# Reading a minibinder's interface with a YCII-related protein

A tryptophan sits in a loop of the target, a YCII-related domain-containing protein, between a helix and a strand that both belong to the binding site. Facing it is a 94-residue minibinder with three helices.

Target sequence: MTRYLISFNDGAMDHIARAELGDVAEATHAVAQEAMDAGVWVFGAGLERQRASVVATDGVVTDGPYPETKEVIGGFAVVEVATREEALAWAARIAAACRCAQEVREVLPDAVQDEMFRRAGRNR

Starting binder: SEEEDVQKLIRKVERIADSNVRSLVRKAVEKLEEAGDFSPEAIEREKREIRRRVRSHAGYMLGGIPGFRLSEEEFERVKERMERAFREAVRRYL

Modelled complex:
């Protein structure tokens, strides 16, 4: 089983009219519920678009995002599935529900971090 | 109107929260039945998993509602109603 990050960029859902927000919420809920029923849903969230900070290696904090940033993540879901093909199938359903394109990336395994989460009771 | 749009969204979110928790409970019961294991430990494991999934789903619903189109006040109202609806559904079904 491999984890995949399925994300959309900030602003990608701005074309959705306020009157349609309830229908989008219902559609995204349905996909998330089916992923939970299938046992593949790990976590998901929207991200605040206006409060990014950049913390430098010396600890200095400035307002973000980086000036050269062209695309900023607006929201994401993490699914755990056997194949990339399965992850792309879930992403297609999420894209239809959110009415915006989804980017799919494999989350690299980290056995040390996975063990830390298991001991804390947070794995999955 | 803009306020009517927010109220429509709130009503849908409240309905979704109730439906989500009912479905999670149904699936947990099915898992216990398939395993043939209704020990207190198995039941508590499923309840913890339901609560974890409720928190993840609530967070994702906020992301799927483009808060960028709502004022900060409108977003906080939707968020509060959603969180309350999930808590009430958990009490009702768990």
């Amino acid at each position: 089983m491999t984890r995949y990050l399925i994300s959309f960029n900030d602003g990608a859902m701005d074309h959705i009219a306020r009157a349609e927000l309830g229908d989008v919420a219902e559609a995204t809920h349905a996909v998330a519920q089916e992923a939970m029923d299938a046992g593949v849903w790990v976590f998901g969230a929207g991200l605040e678009r206006q409060r990014a900070s950049v913390v430098a290696t010396d600890g200095v904090v400035t307002d973000g995002p980086y000036p050269e940033t062209k695309e900023v993540i607006g929201g994401f879901a993490v699914v755990e599935v056997a194949t990339r093909e399965e992850a792309l199938a879930w992403a297609a359903r999420i894209a239809a529900a959110c009415r915006c394109a989804q980017e799919v990336r494999e989350v690299l395994p980290d056995a040390v971090q996975d063990e830390m989460f298991r001991r804390a009771g947070r794995n999955r | 109107s803009e306020e009517e749009d927010v109220q429509k969204l709130i009503r849908k979110v409240e309905r979704i929260a109730d439906s989500n928790v009912r479905s999670l409970v149904r699936k947990a019961v099915e898992k216990l039945e398939e395993a043939g294991d209704f020990s207190p430990e198995a039941i508590e494991r499923e309840k913890r998993e339901i609560r974890r999934r409720v928190r993840s789903h609530a967070g994702y619903m906020l992301g799927g509602i483009p808060g960028f189109r709502l004022s900060e006040e409108e977003f906080e109202r939707v968020k509060e109603r959603m969180e309350r609806a999930f808590r009430e559904a958990v009490r009702r079904y768990l």

All structures and binding outcomes here are predictions, with no affinity measurements behind them. Every mutation is in the binder, and each variant is compared with the reference, the best design so far.

## Along the target's helix

Problem: What does Asp5→Thr, near the beginning of helix 1, do to the starting design?

Solution: The variant underperforms in silico. Asp5 rests against the target's Arg18 and Ala19, whereas the threonine variant cannot be placed reliably on the target. A negative charge near that arginine may help, though there are no new contacts to check this against.

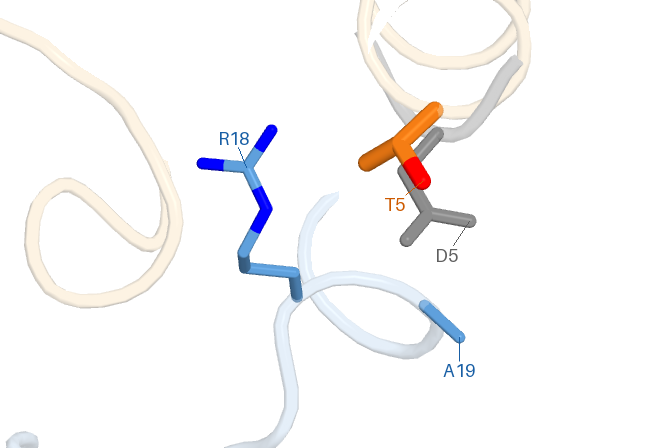
Asp5→Thr overlaid on the reference pose, with the old side chain gray, the new one orange, and target Arg18 and Ala19 blue. In every panel, a dashed line is a polar contact in that particular model; a bond that most other predictions lack is treated as absent in the text.

Problem: How does Gly64→Arg, in helix 2, fare?

Solution: It is expected to be a weaker binder. Glycine only grazes the target's Met13 and Val24, and arginine yields no dependable model of the complex. A long, charged side chain probably suits these nonpolar neighbours poorly.

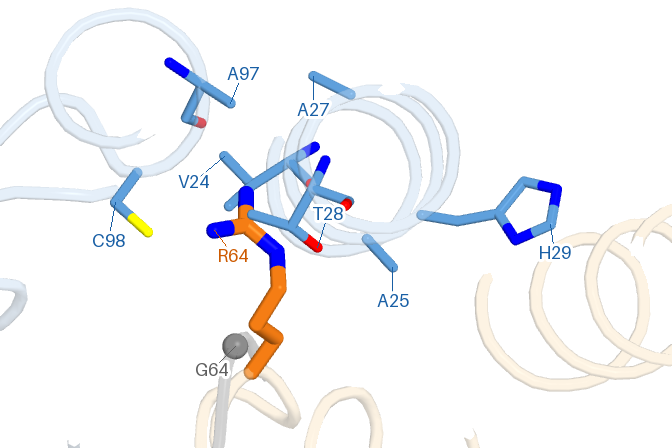
Gly64→Arg overlaid on the reference pose, near target Val24, Thr28, His29 and Cys98.

Problem: What follows from Leu70→Glu, in the loop after helix 2?

Solution: The result is a predicted loss, so the starting design remains the reference. Leu70 lies against the target's Leu21, while the glutamate variant has no convincing bound arrangement. Putting a carboxylate beside a leucine is the likely cost.

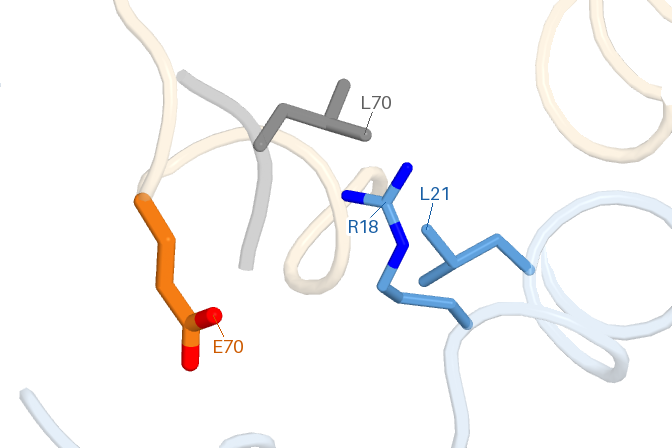
Leu70→Glu overlaid on the reference pose, beside target Arg18 and Leu21.

## Helix 2 and its neighbours

Problem: What happens with Pro66→Arg, at the end of helix 2?

Solution: This variant outperforms the reference in silico by a wide margin and replaces it. Proline touches the target's Met13 and Leu21; arginine instead forms a salt bridge with target Glu48.

The adjoining loop changes partners too. Binder Phe68 settles against target Met13, Leu21 and Val24, while binder Arg69 loses its hydrogen bond to the backbone of target Ile16 and binder Leu70 leaves target Leu21. The benefit plausibly comes from both the charge pair and an aromatic ring covering the nonpolar patch.

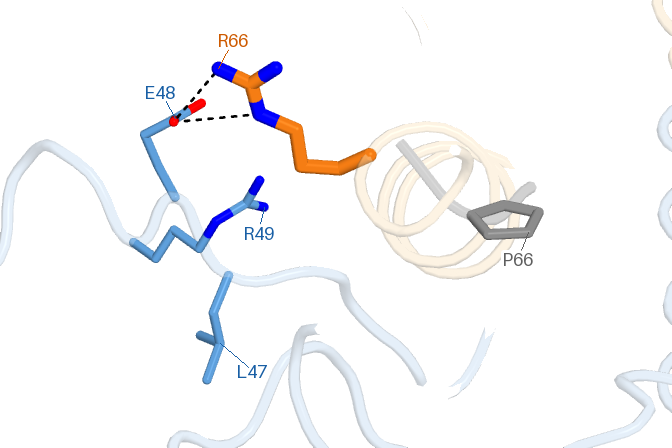
Pro66→Arg with the old binder overlaid on the new pose, near target Leu47, Glu48 and Arg49.

Problem: How does Arg53→Leu + Glu83→Leu, in helices 2 and 3, compare?

Solution: The pair brings a predicted gain, and both mutations are carried forward. Arg53 only brushes the target's Met36 in the reference, whereas Leu53 packs against it, a natural match of nonpolar side chains. Position 83 has no lasting target contact before or after.

Elsewhere, binder Leu24 meets target Met36, binder Arg52 hydrogen-bonds to the backbone of target Val42, and binder Arg66 touches target Arg49. Binder Tyr60 loses contact with target Ala32. Better packing around the methionine is a reasonable explanation, but neither mutation is tested alone, so neither can take the credit.

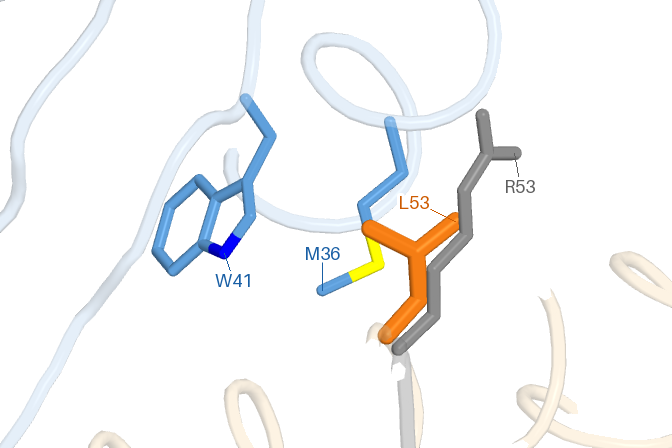
Arg53→Leu beside target Met36 and Trp41.

Problem: What is the effect of Glu74→Asp, in helix 3?

Solution: Predicted binding is about the same, and the reference stays. Either acid forms a salt bridge with the target's Arg18, so the shorter side chain apparently has enough reach.

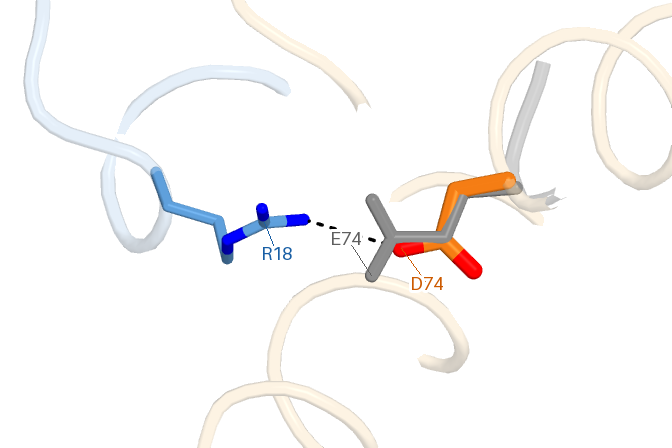
Glu74→Asp beside target Arg18.

Problem: Back in helix 2, what does Gly64→Ile do?

Solution: The variant is expected to be a stronger binder and becomes the reference. Where glycine scarcely reaches the target's Met13, isoleucine nestles against target Phe8, Met13 and Thr28, although binder Arg66 loses its contact with target Arg49.

Isoleucine seems to fill a largely nonpolar space that glycine leaves empty. Recall that arginine here gives a predicted loss, albeit in the starting design: the chemistry of the added bulk probably matters.

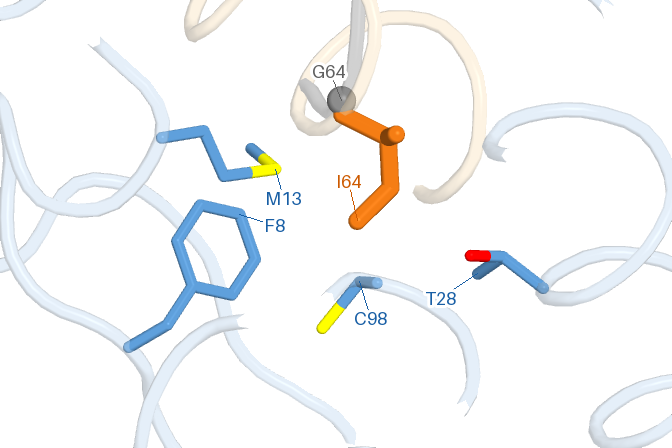
Gly64→Ile among target Phe8, Met13, Thr28 and Cys98.

## The binder's loop and helical face

Problem: What comes of Arg69→Asn, in the loop?

Solution: It ties with the reference in silico and is set aside. Arginine leans on the target's Asp14; asparagine gives that up and makes a backbone hydrogen bond to target Arg18. The exchange may be even, or neither contact may matter much.

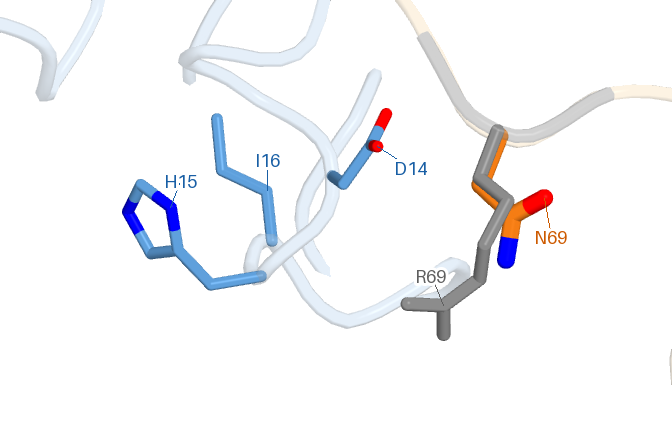
Arg69→Asn near target Asp14, His15 and Ile16.

Problem: How does Lys12→Arg, in helix 1, turn out?

Solution: No clear gain or loss is predicted, so lysine stays. Lys12 touches the target's Gly22 and Glu26 and forms salt bridges with its Asp23 and Glu26. Arginine keeps the packing and the Asp23 bridge, trading the other bridge for a hydrogen bond to the Gly22 backbone. Either positive side chain appears to suit this acidic stretch.

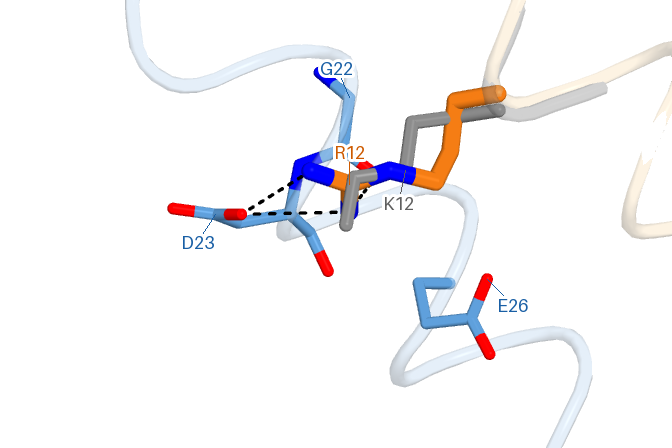
Lys12→Arg facing target Gly22, Asp23 and Glu26.

Problem: And what about Arg69→Leu, in the loop?

Solution: This variant is expected to bind about as well as the reference and is not kept. Leucine rests on the target's Asp14, as arginine does. With charged, polar and nonpolar residues faring alike, position 69 looks permissive.

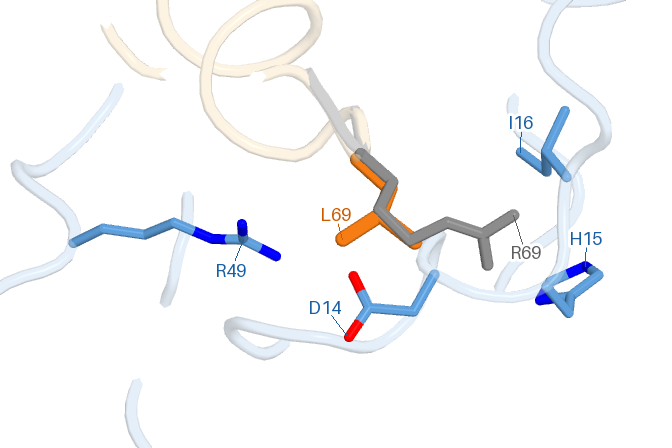
Arg69→Leu near target Asp14, His15, Ile16 and Arg49.

Problem: Where does Met61→Ile, in helix 2, leave the design?

Solution: It comes out level in silico, and methionine is retained. Met61 contacts the target's Ala25 and His29; isoleucine keeps only the histidine, while binder Tyr60 regains target Ala32. These small packing changes may offset each other.

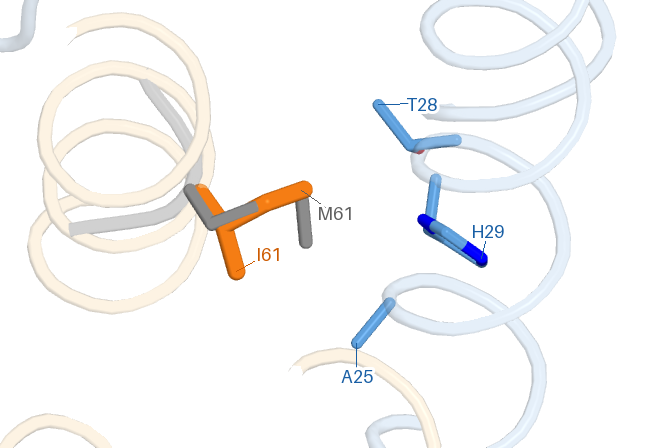
Met61→Ile beside target Ala25, Thr28 and His29.

Problem: What should we expect from Leu9→Lys, in helix 1?

Solution: The predicted loss is large, and leucine stays. Leu9 packs against the target's Leu21, but lysine finds no steady partner. Binder Glu2 and Asp5 also lose their contacts with target Arg18.

A new hydrogen bond from binder Ser23 to target Asp37 and contact between binder Met61 and target Thr28 do not compensate. The leucine pairing may hold the beginning of helix 1 against the target.

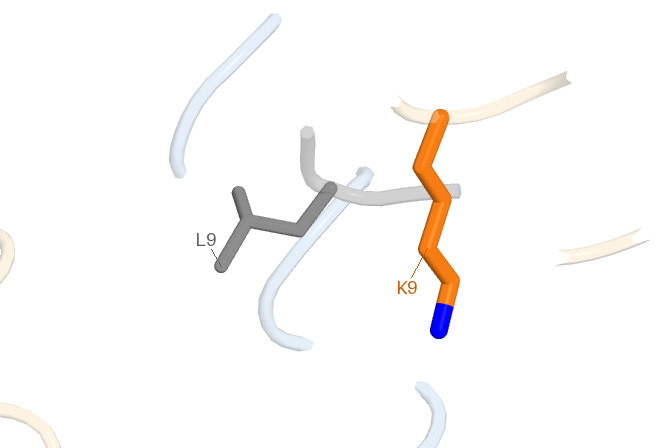
Leu9→Lys with the old binder overlaid on the new pose, and no target residue near enough to be drawn.

## Polar contacts of helices 2 and 3

Problem: What does reversing a charge with Glu74→Arg do?

Solution: Predicted binding hardly moves, and the reference stands. Position 74 loses its salt bridge to the target's Arg18 and has no stable contact left. Binder Glu2, however, swaps its backbone hydrogen bond to that arginine for a salt bridge, perhaps standing in for the missing acid.

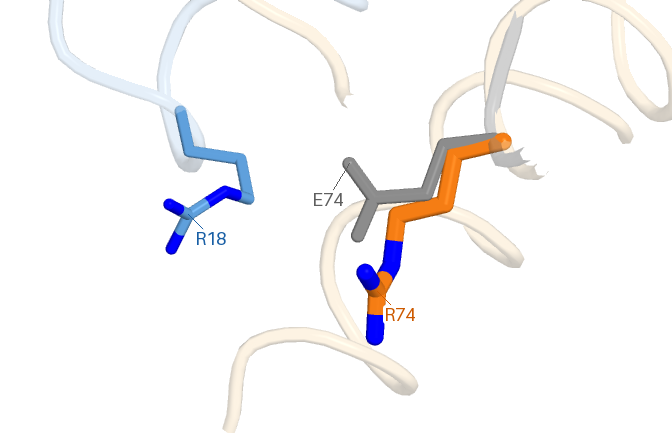
Glu74→Arg shown with target Arg18.

Problem: How does His57→Thr, in helix 2, perform?

Solution: It roughly matches the reference in silico and is not adopted. His57 hydrogen-bonds to the target's His29 and touches both that residue and target Met36. Threonine retains only the methionine contact, suggesting that the histidine pairing adds little overall.

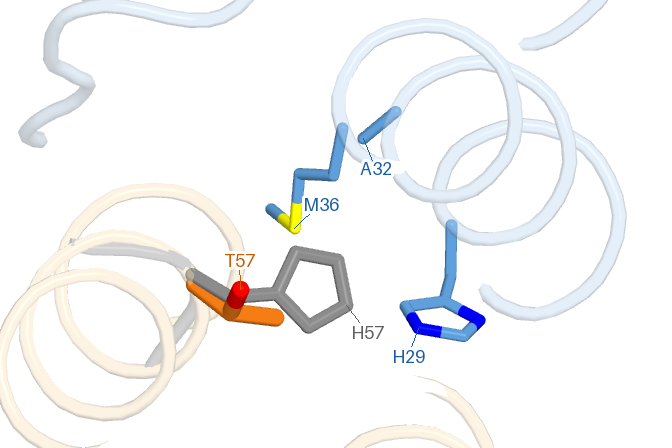
His57→Thr near target His29, Ala32 and Met36.

## Helix 2 and the target's strands

Problem: What happens on trimming a side chain with Arg52→Ala?

Solution: The variant is expected to be a comparable binder, so arginine remains. Its hydrogen bond to the backbone of target Val42 disappears, and alanine makes no persistent contact. Such a bond may be worth little when water can take its place.

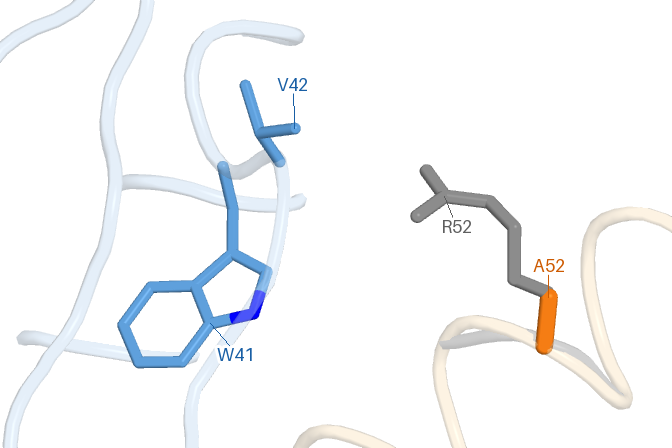
Arg52→Ala near target Trp41 and Val42.

Problem: How does the design respond to Tyr60→Lys?

Solution: It underperforms in silico, and tyrosine is kept. Tyr60 lies against the target's Trp41, Gly44, Phe76 and Ala77, of which lysine reaches only Trp41 and Gly44. Binder Ser23 also loses contact with target Gln33. A broad ring probably fits this aromatic, nonpolar surface better than a slender, charged chain.

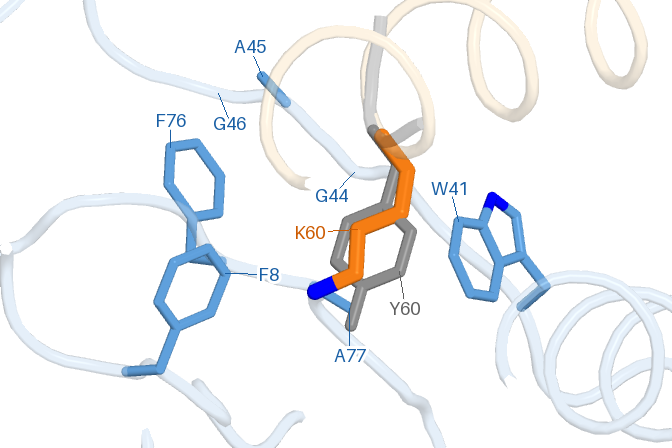
Tyr60→Lys among target residues including Trp41, Gly44, Phe76 and Ala77.

Problem: What about Glu46→Asp, earlier in helix 2?

Solution: The prediction is essentially unchanged, as is the reference. Neither acid touches the target consistently, which fits the neutral outcome.

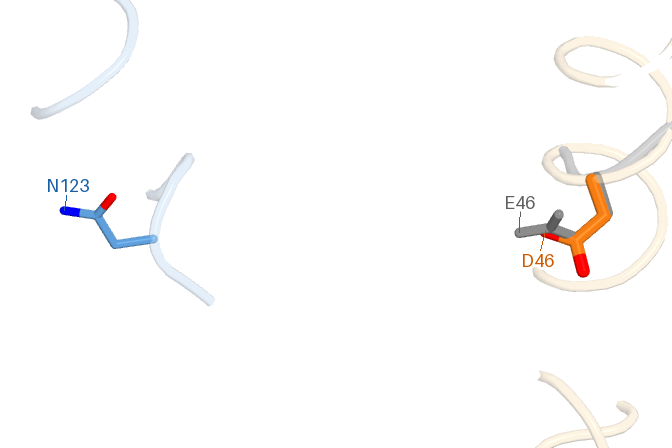
Glu46→Asp shown with target Asn123.

## The whole interface

The best design carries Arg53→Leu + Gly64→Ile + Pro66→Arg + Glu83→Leu. It far outperforms the start in silico, and its interface is modelled with confidence.

Final binder: SEEEDVQKLIRKVERIADSNVRSLVRKAVEKLEEAGDFSPEAIEREKREIRRLVRSHAGYMLGIIRGFRLSEEEFERVKERMLRAFREAVRRYL

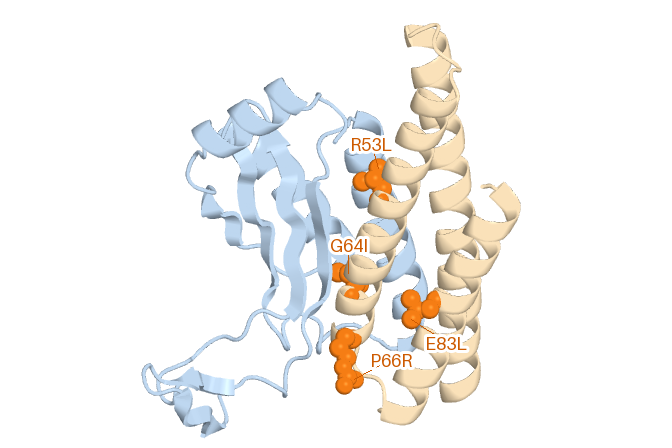
The final complex, with the target pale blue, the binder pale orange, and side chains that differ from the start as orange spheres.

What does this target want from a binder? The predictions favor nonpolar packing: leucine at binder position 9 against target Leu21, tyrosine at 60 against target Trp41 and Phe76, and isoleucine at 64 against target Phe8, Met13 and Thr28. Binder Phe68 and Leu70 also cover target Leu21 in the final model. Leucine at 53, on target Met36, is supported only together with leucine at 83.

Among charges, the predictions favor arginine at 66, opposite target Glu48, and aspartate over threonine at 5, near target Arg18. Lysine and arginine serve equally at 12. Binder positions 46, 52, 57, 61, 69 and 74 tolerate the individual mutations tried. The main thing to avoid, on this computed evidence, is a charged side chain at 9, 60, 64 or 70, where the target presents a largely nonpolar surface.